Designing an antibody Fv against a bacterial thioredoxin

A tryptophan sits just ahead of the two active-site cysteines of the target, a bacterial thiol reductase thioredoxin, and offers its broad ring to an antibody Fv. Nothing here comes from measurement: all structures and effects on binding are predicted.

Target sequence: MNRGILYFSAPWCGPCKVMSPLIEQMEKQGKIKVKKINVDYDAQMPQKYSVKSVPTLILTDLDGNEISRKIGNLSEQQIQDFYNG

Starting design: VH: EVQLVESGGGLVQPGGSLRLSCAASGFTFRDFPMHWVRQAPGKGLEWVASIRTISGRTSYADSVKGRFTISADTSKNTAYLQMNSLRAEDTAVYYCARIPEISGGEDREPLYLAYWGQGTLVTVSS VL: DIQMTQSPSSLSASVGDRVTITCRASQSIGNNLAWYQQKPGKAPKLLIYSASTLQSGVPSRFSGSRSGTDFTLTISSLQPEDFATYYCQQMSLITMSATFGQGTKVEIK

Predicted starting complex, target first:
């Protein structure tokens, strides 16, 4: 798969409490490739992609170019559709 | 119940130093950034500094850079503001504050200060 | 850095008047804008977050709106308890830094 998801989250983000375990499970199952970014640790990635809220998912190519993004809480099916789309 | 209690304010001479404390309770301290906001007598609110408690990453207003240091001790659930080289214009009520647990959503991830302490007065005067 | 320009700095109005206060952000902040009310000797109290969402327990006479980088707080019918100073505020997710507007003092005629 020539793509990946950047998942931006924070410990103080309520929806992230539901999405983070879901994202981790989908990754372990091989359904998606994801890099998880905690905005309280990482200053550079949120700036590079102009992330202004959490949760945010950004679909990227292998070079890190943004293809599309989704903001807010998503279901497993919505995440899968986003990844495949 | 989220509680924030400031302490350490007082009278100090110009050029002096003072350390403010913000004791926090009712939440998982290391999960939330902590903020200091000040208000000079008869003046508006001025954001001073923040710390992401989990990583230690900080930000400062230009007016205090190089003179003030924000820190956090997660073992004591306490944030600090070390104020050095104090000037008369640093005279203010100093509040600590915390963001809410954010509910999320498209263009609806507002960052605001939901919880405020009672404030502690710092007076810088000869 | 993002600057917040709030106007007016003060206004006088009568009970029952419609009051509007504006803030302009120096660059796009989306809906990441909050409004606070502050009475003398008290910490600020949140009224509006996300530009237009009313905080729980805040009277419905308060409302917020956005047009691009211009934000408006409206009090539809001013009440005696609304005598206060009002501030807009934005906060950066990236830096966790914040900027307040200069404040608007609302005085009763």
């Amino acid at each position: 798969m020539n793509r990946g998801i950047l998942y931006f989250s924070a410990p103080w983000c309520g929806p992230c409490k539901v999405m983070s375990p879901l994202i981790e499970q989908m990754e372990k199952q091989g359904k998606i490739k994801v890099k998880k970014i905690n905005v309280d640790y990482d200053a550079q990635m949120p700036q590079k992609y102009s992330v202004k809220s959490v949760p945010t998912l950004i679909l990227t190519d292998l070079d890190g170019n943004e293809i599309s993004r989704k903001i807010g809480n998503l279901s497993e099916q919505q995440i899968q559709d986003f990844y495949n789309g | 119940e989220v509680q924030l209690v400031e302490s350490g304010g007082g009278l100090v001479q110009p050029g002096g130093s003072l350390r403010l404390s913000c004791a926090a309770s009712g939440f998982t301290f290391r999960d939330f950034p902590m903020h200091w906001v000040r208000q000079a007598p008869g003046k508006g609110l001025e954001w001073v500094a923040s710390i992401r408690t989990i990583s230690g990453r900080t930000s400062y207003a230009d007016s205090v850079k190089g003179r003030f240091t924000i820190s956090a001790d997660t073992s004591k659930n306490t944030a600090y503001l070390q104020m050095n080289s104090l000037r008369a214009e640093d005279t203010a009520v100093y509040y600590c504050a915390r963001i809410p647990e954010i509910s999320g959503g498209e263009d609806r991830e507002p960052l605001y200060l939901a919880y405020w302490g009672q404030g502690t007065l710092v007076t810088v005067s000869s | 850095d993002i600057q917040m320009t709030q106007s007016p700095s003060s206004l006088s109005a009568s009970v029952g008047d419609r009051v509007t206060i504006t803030c302009r952000a120096s660059q796009s902040i989306g809906n990441n804008l909050a409004w606070y009310q502050q009475k003398p000797g008290k910490a600020p109290k949140l009224l509006i977050y996300s530009a237009s969402t009313l905080q729980s327990g805040v009277p419905s006479r308060f409302s917020g709106s956005r047009s691009g980088t211009d934000f408006t707080l409206t009090i539809s019918s001013l009440q005696p308890e609304d005598f206060a100073t009002y501030y807009c505020q934005q906060m950066s997710l990236i830096t966790m830094s914040a900027t307040f507007g200069q404040g608007t003092k609302v005085e009763i005629k």

Binder residues carry H: for the heavy chain or L: for the light chain, and target residues have no prefix. Numbering is sequential along each chain.

H:S103 in CDR-H3 only grazes P15. Is the H:S103T mutant a poorer binder than the starting design? No, it is predicted to be equivalent, and serine stays. Threonine also just brushes P15, so its extra methyl group seems to add little.

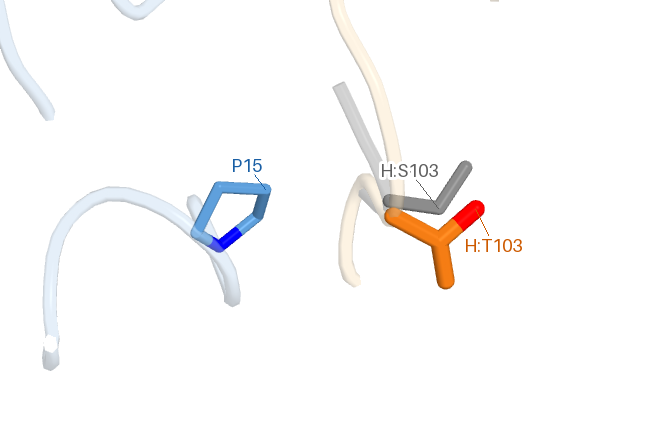
H:S103T beside P15, with the old side chain gray, the new one orange and target residues blue. In every panel, a dashed line is a polar contact in that particular model; the description keeps to bonds found in a majority of the models.

L:L93 in CDR-L3 nestles among W12, V39, V51, K52 and S53. What happens to affinity when L:L93H is introduced? Predicted affinity falls sharply, and the change is dropped. The complex can no longer be modelled with confidence. Polar histidine probably suits this largely nonpolar pocket poorly.

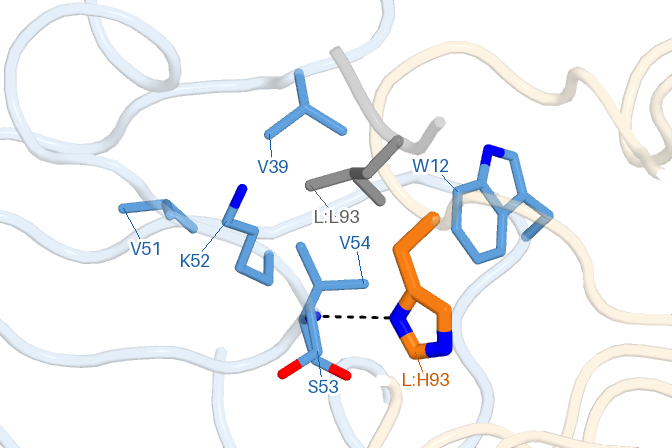
L:L93H among W12, V39 and V51 to V54.

In CDR-H3, H:I102 lies against W12 and forms backbone hydrogen bonds with W12 and G14, while H:G104 skims P15. L:L93 occupies its pocket as before. Does H:I102V + H:G104I + L:L93F reduce affinity? No, predicted affinity increases, making this the best design so far.

H:V102 keeps the G14 bond and trades W12 for P15, H:I104 meets G14 and V18, and L:F93 adds V54 to leucine's contacts. Nearby, H:P110 replaces H:L111 against W12. The aromatic ring may fill the pocket better, but this mutant alone cannot assign credit among the changes.

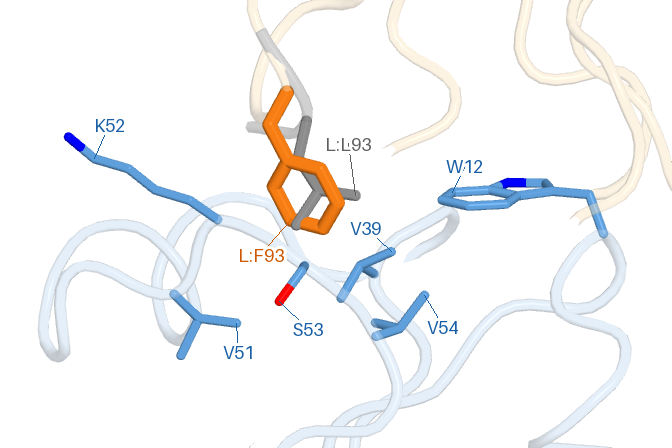
L:L93F among W12, V39 and V51 to V54.

H:I54 in CDR-H2 touches P11, D40 and Y41, and its backbone hydrogen-bonds to Y41. Compared with the best design so far, does H:I54D improve binding? No, computed binding declines, so isoleucine stays. Aspartate touches and hydrogen-bonds to Y41 but loses P11 and D40. Reduced packing and repulsion from the acidic D40 are likely causes.

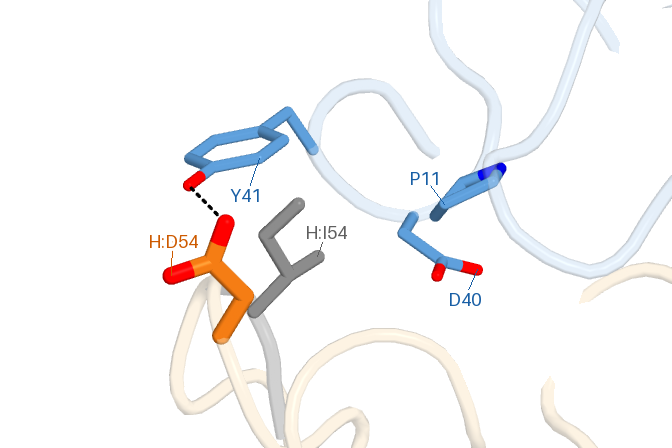
H:I54D with P11, D40 and Y41.

H:F32 in CDR-H1 rests against W12. Might the H:F32L mutant be expected to bind more poorly? Yes, much poorer binding is expected, and phenylalanine is kept. No reliable binding geometry emerges. Leucine is hydrophobic too, which suggests that the size or flat face of the ring matters.

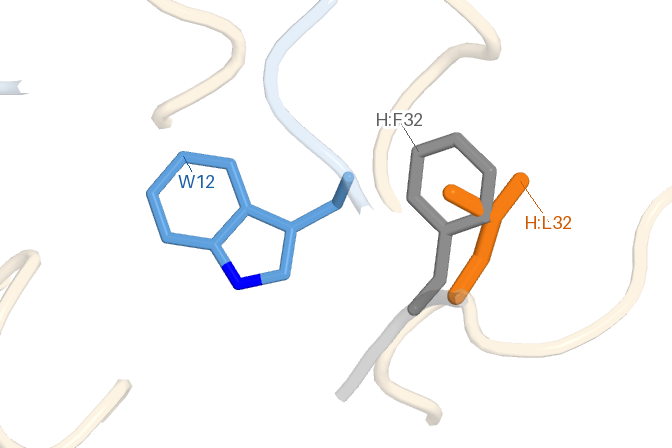
H:F32L beside W12.

Its neighbor H:P33 also contacts W12. Does H:P33W undermine what the best design so far does well? Yes, it severely undermines predicted binding, and proline remains. The mutant's placement on the target is uncertain. Tryptophan may be too bulky here, or the loop may depend on proline's rigidity.

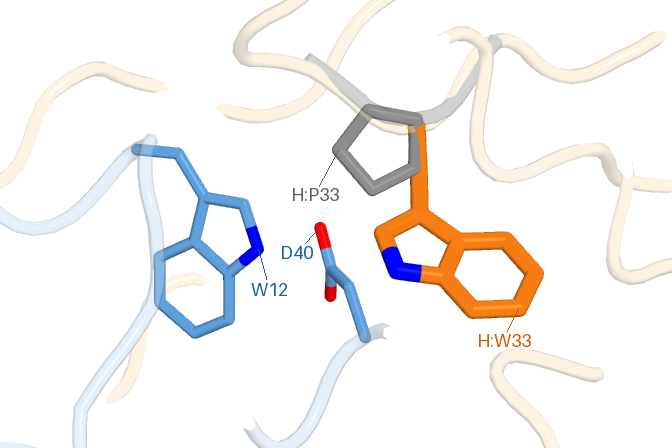
H:P33W laid onto the earlier design's pose, with W12 and D40.

L:I94 in CDR-L3 now leans on P46. Is the L:I94Y mutant a poorer binder than the best design so far? No, it is predicted to be a better one, and the change is carried forward. Tyrosine spans P46, Q47, V51 and K52 and hydrogen-bonds to the V51 backbone. That reach and bond plausibly outweigh the loss of contact between L:F93 and W12.

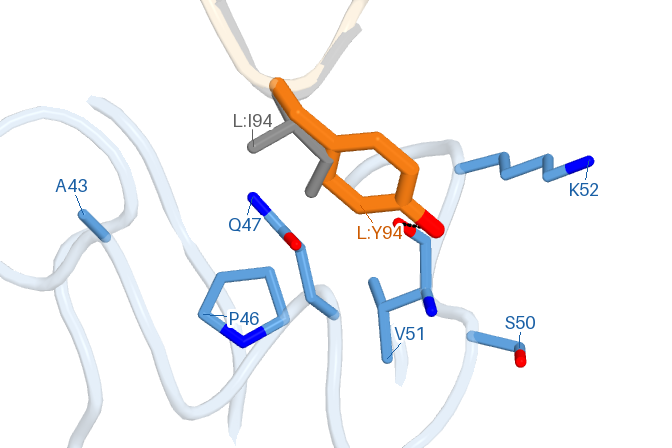
L:I94Y with P46, Q47, V51 and K52.

L:S28 in CDR-L1 has no lasting contact with the target. What happens to affinity with L:S28F? Predicted affinity holds steady, and serine is retained. Phenylalanine finds no partner either, probably because it lies too far away. Elsewhere, H:I104 loses V18 at no evident cost.

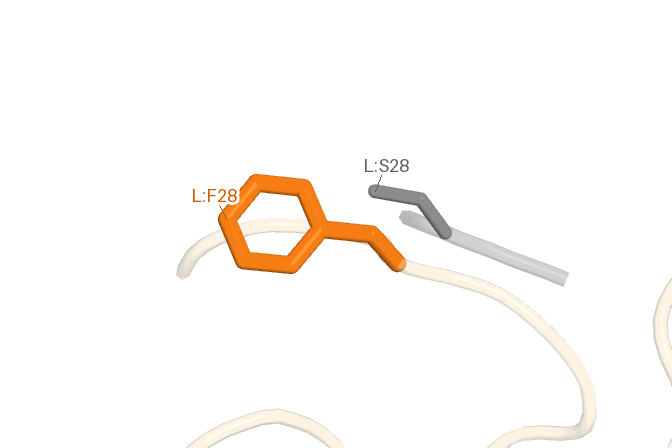
L:S28F, with no target residue near enough to draw.

H:R57 in CDR-H2 hydrogen-bonds to the backbone of V39 and D40 and lies against A43. Does H:R57A reduce affinity? Yes, modelled affinity decreases greatly, so arginine stays. Alanine makes no stable contact, and the missing hydrogen bonds probably explain much of the loss.

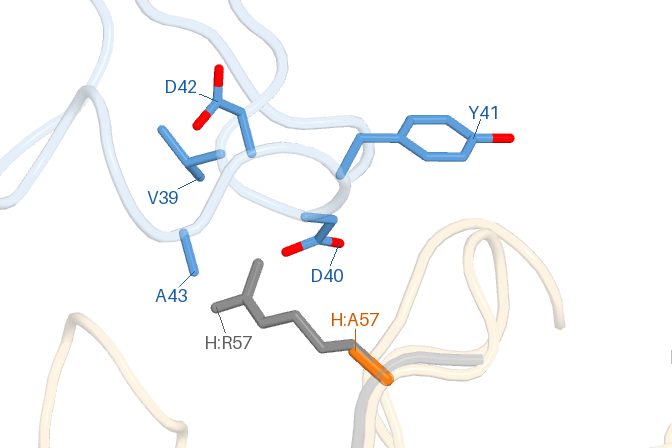
H:R57A beside the stretch from V39 to A43.

L:F93 sits against V39, V51, K52 and S53. Does L:F93Y improve on the best design so far? No, predicted binding declines steeply, and the change is discarded. There is no trustworthy model of the new contacts. The added hydroxyl may crowd the pocket or be buried without a partner, echoing the result with polar histidine.

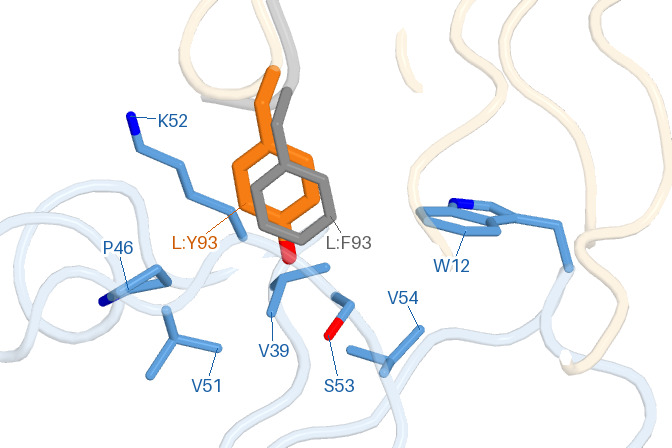
L:F93Y among W12, V39, P46 and V51 to V54.

L:Y94 covers P46, Q47, V51 and K52 and bonds to the V51 backbone. Might the L:Y94L mutant bind more poorly? Yes, poorer binding is expected, and tyrosine stays. Leucine retains only P46 and Q47, although L:F93 regains W12 and V54. Like isoleucine, it lacks the length and hydroxyl that appear useful here.

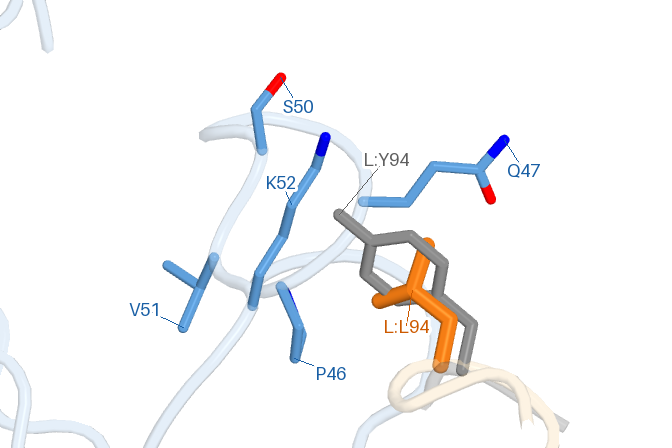
L:Y94L with P46, Q47 and S50 to K52.

H:R57 still holds the backbone of V39 and D40 and touches A43. Does H:R57K undermine the best design so far? Yes, computed binding is far weaker, and arginine is kept. Lysine merely brushes D40, Y41 and A43. Positive charge alone seems insufficient, and the backbone bonds probably need arginine's branched guanidinium group.

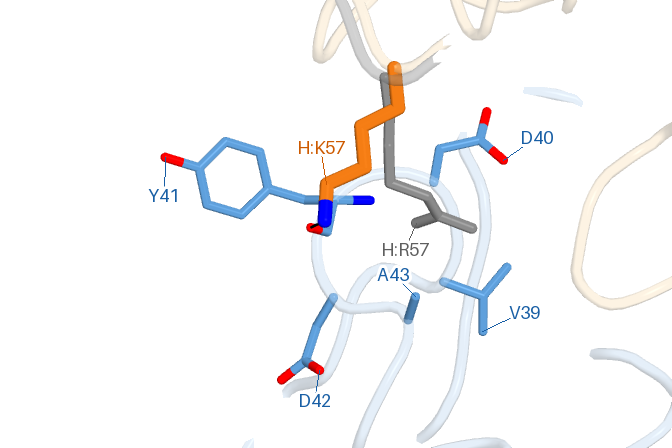
H:R57K beside the stretch from V39 to A43.

L:F93 contacts V39, V51, K52 and S53, and L:F93L restores the starting residue. Is this mutant a poorer binder? Yes, it is predicted to be far poorer, so phenylalanine remains. Leucine gains W12 but loses V39, and L:Y94 loses both its packing and its hydrogen bond with V51. This isolates the value of phenylalanine in the current design and suggests that it helps position the tyrosine.

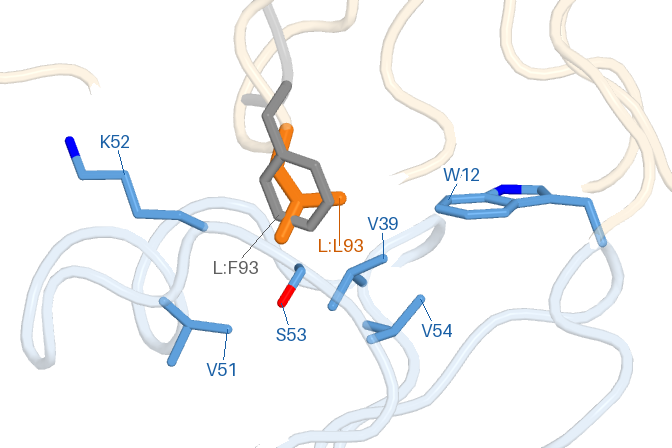
L:F93L among W12, V39 and V51 to V54.

H:Y112 in CDR-H3 makes no persistent contact with the target. What happens to affinity when H:Y112R is introduced? Predicted affinity rises, and this becomes the best design so far. Arginine does not engage the target either. H:L111 and L:F93 regain W12, while H:P110 loses W12, H:I104 loses V18 and H:E109 loses S53. The loop may settle differently, but the contacts do not explain the gain.

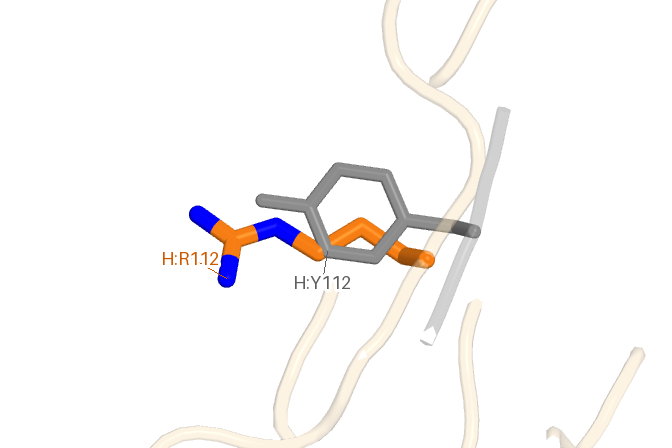
H:Y112R, with no target residue near enough to draw.

H:I104 now rests on P15, and H:I104G returns it to glycine. Does this reduce affinity? No, predicted affinity increases, and the change is kept. Glycine scarcely reaches P15, but H:V102 gains C13 and H:E109 recovers S53. A more flexible loop may seat these residues better, and isoleucine may simply have been a passenger in the earlier combined change.

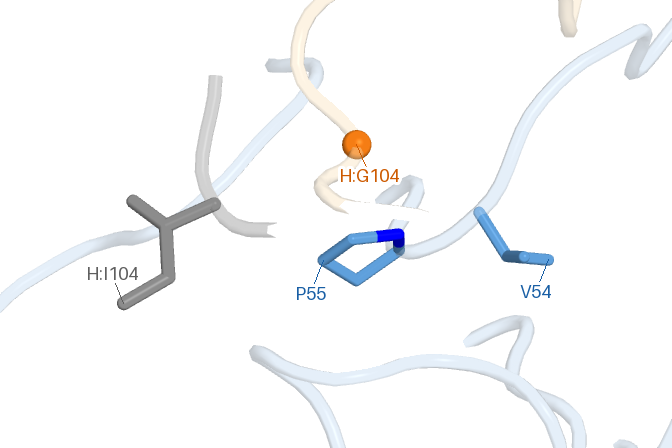
H:I104G with V54 and P55, the old binder laid onto the new pose.

The best design overall carries H:I102V + H:Y112R + L:L93F + L:I94Y. It is predicted to bind far better than the starting design, with a confidently modelled interface. The effect of H:I102V is never isolated.

Final design: VH: EVQLVESGGGLVQPGGSLRLSCAASGFTFRDFPMHWVRQAPGKGLEWVASIRTISGRTSYADSVKGRFTISADTSKNTAYLQMNSLRAEDTAVYYCARIPEVSGGEDREPLRLAYWGQGTLVTVSS VL: DIQMTQSPSSLSASVGDRVTITCRASQSIGNNLAWYQQKPGKAPKLLIYSASTLQSGVPSRFSGSRSGTDFTLTISSLQPEDFATYYCQQMSFYTMSATFGQGTKVEIK

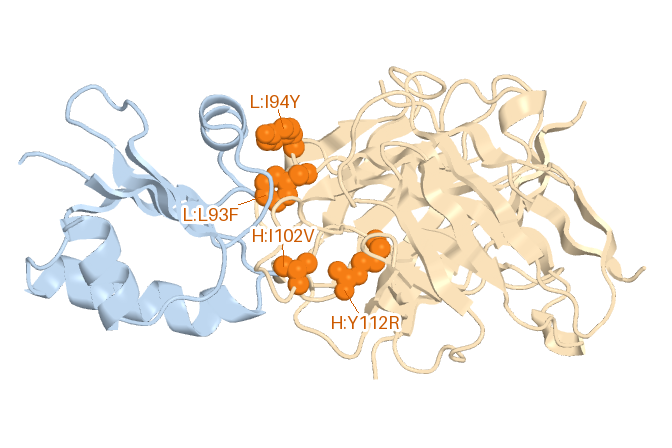
The whole final complex, with the target pale blue, the binder pale orange and side chains that differ from the start as orange spheres.

The predictions favor a binder that surrounds W12 with nonpolar side chains, including an aromatic H:F32 and a compact H:P33, with H:I99, H:V102 and L:M96 also in contact. In CDR-L3, they favor the plain ring of L:F93 against V51 to S53, next to L:Y94, which can hydrogen-bond to the V51 backbone. Along V39 to A43, they favor hydrophobic H:I54 and specifically arginine at H:57, alongside the untested salt bridge from H:R52 to D40. CDR-H3 bonds through its backbone to W12 and G14, and fares best with glycine at H:104 and arginine at H:112.

The changes to avoid, by the same predictions, are a polar ring or leucine at L:93, an aliphatic residue at L:94, aspartate at H:54, leucine at H:32, great bulk at H:33, and the loss of arginine at H:57, even to lysine.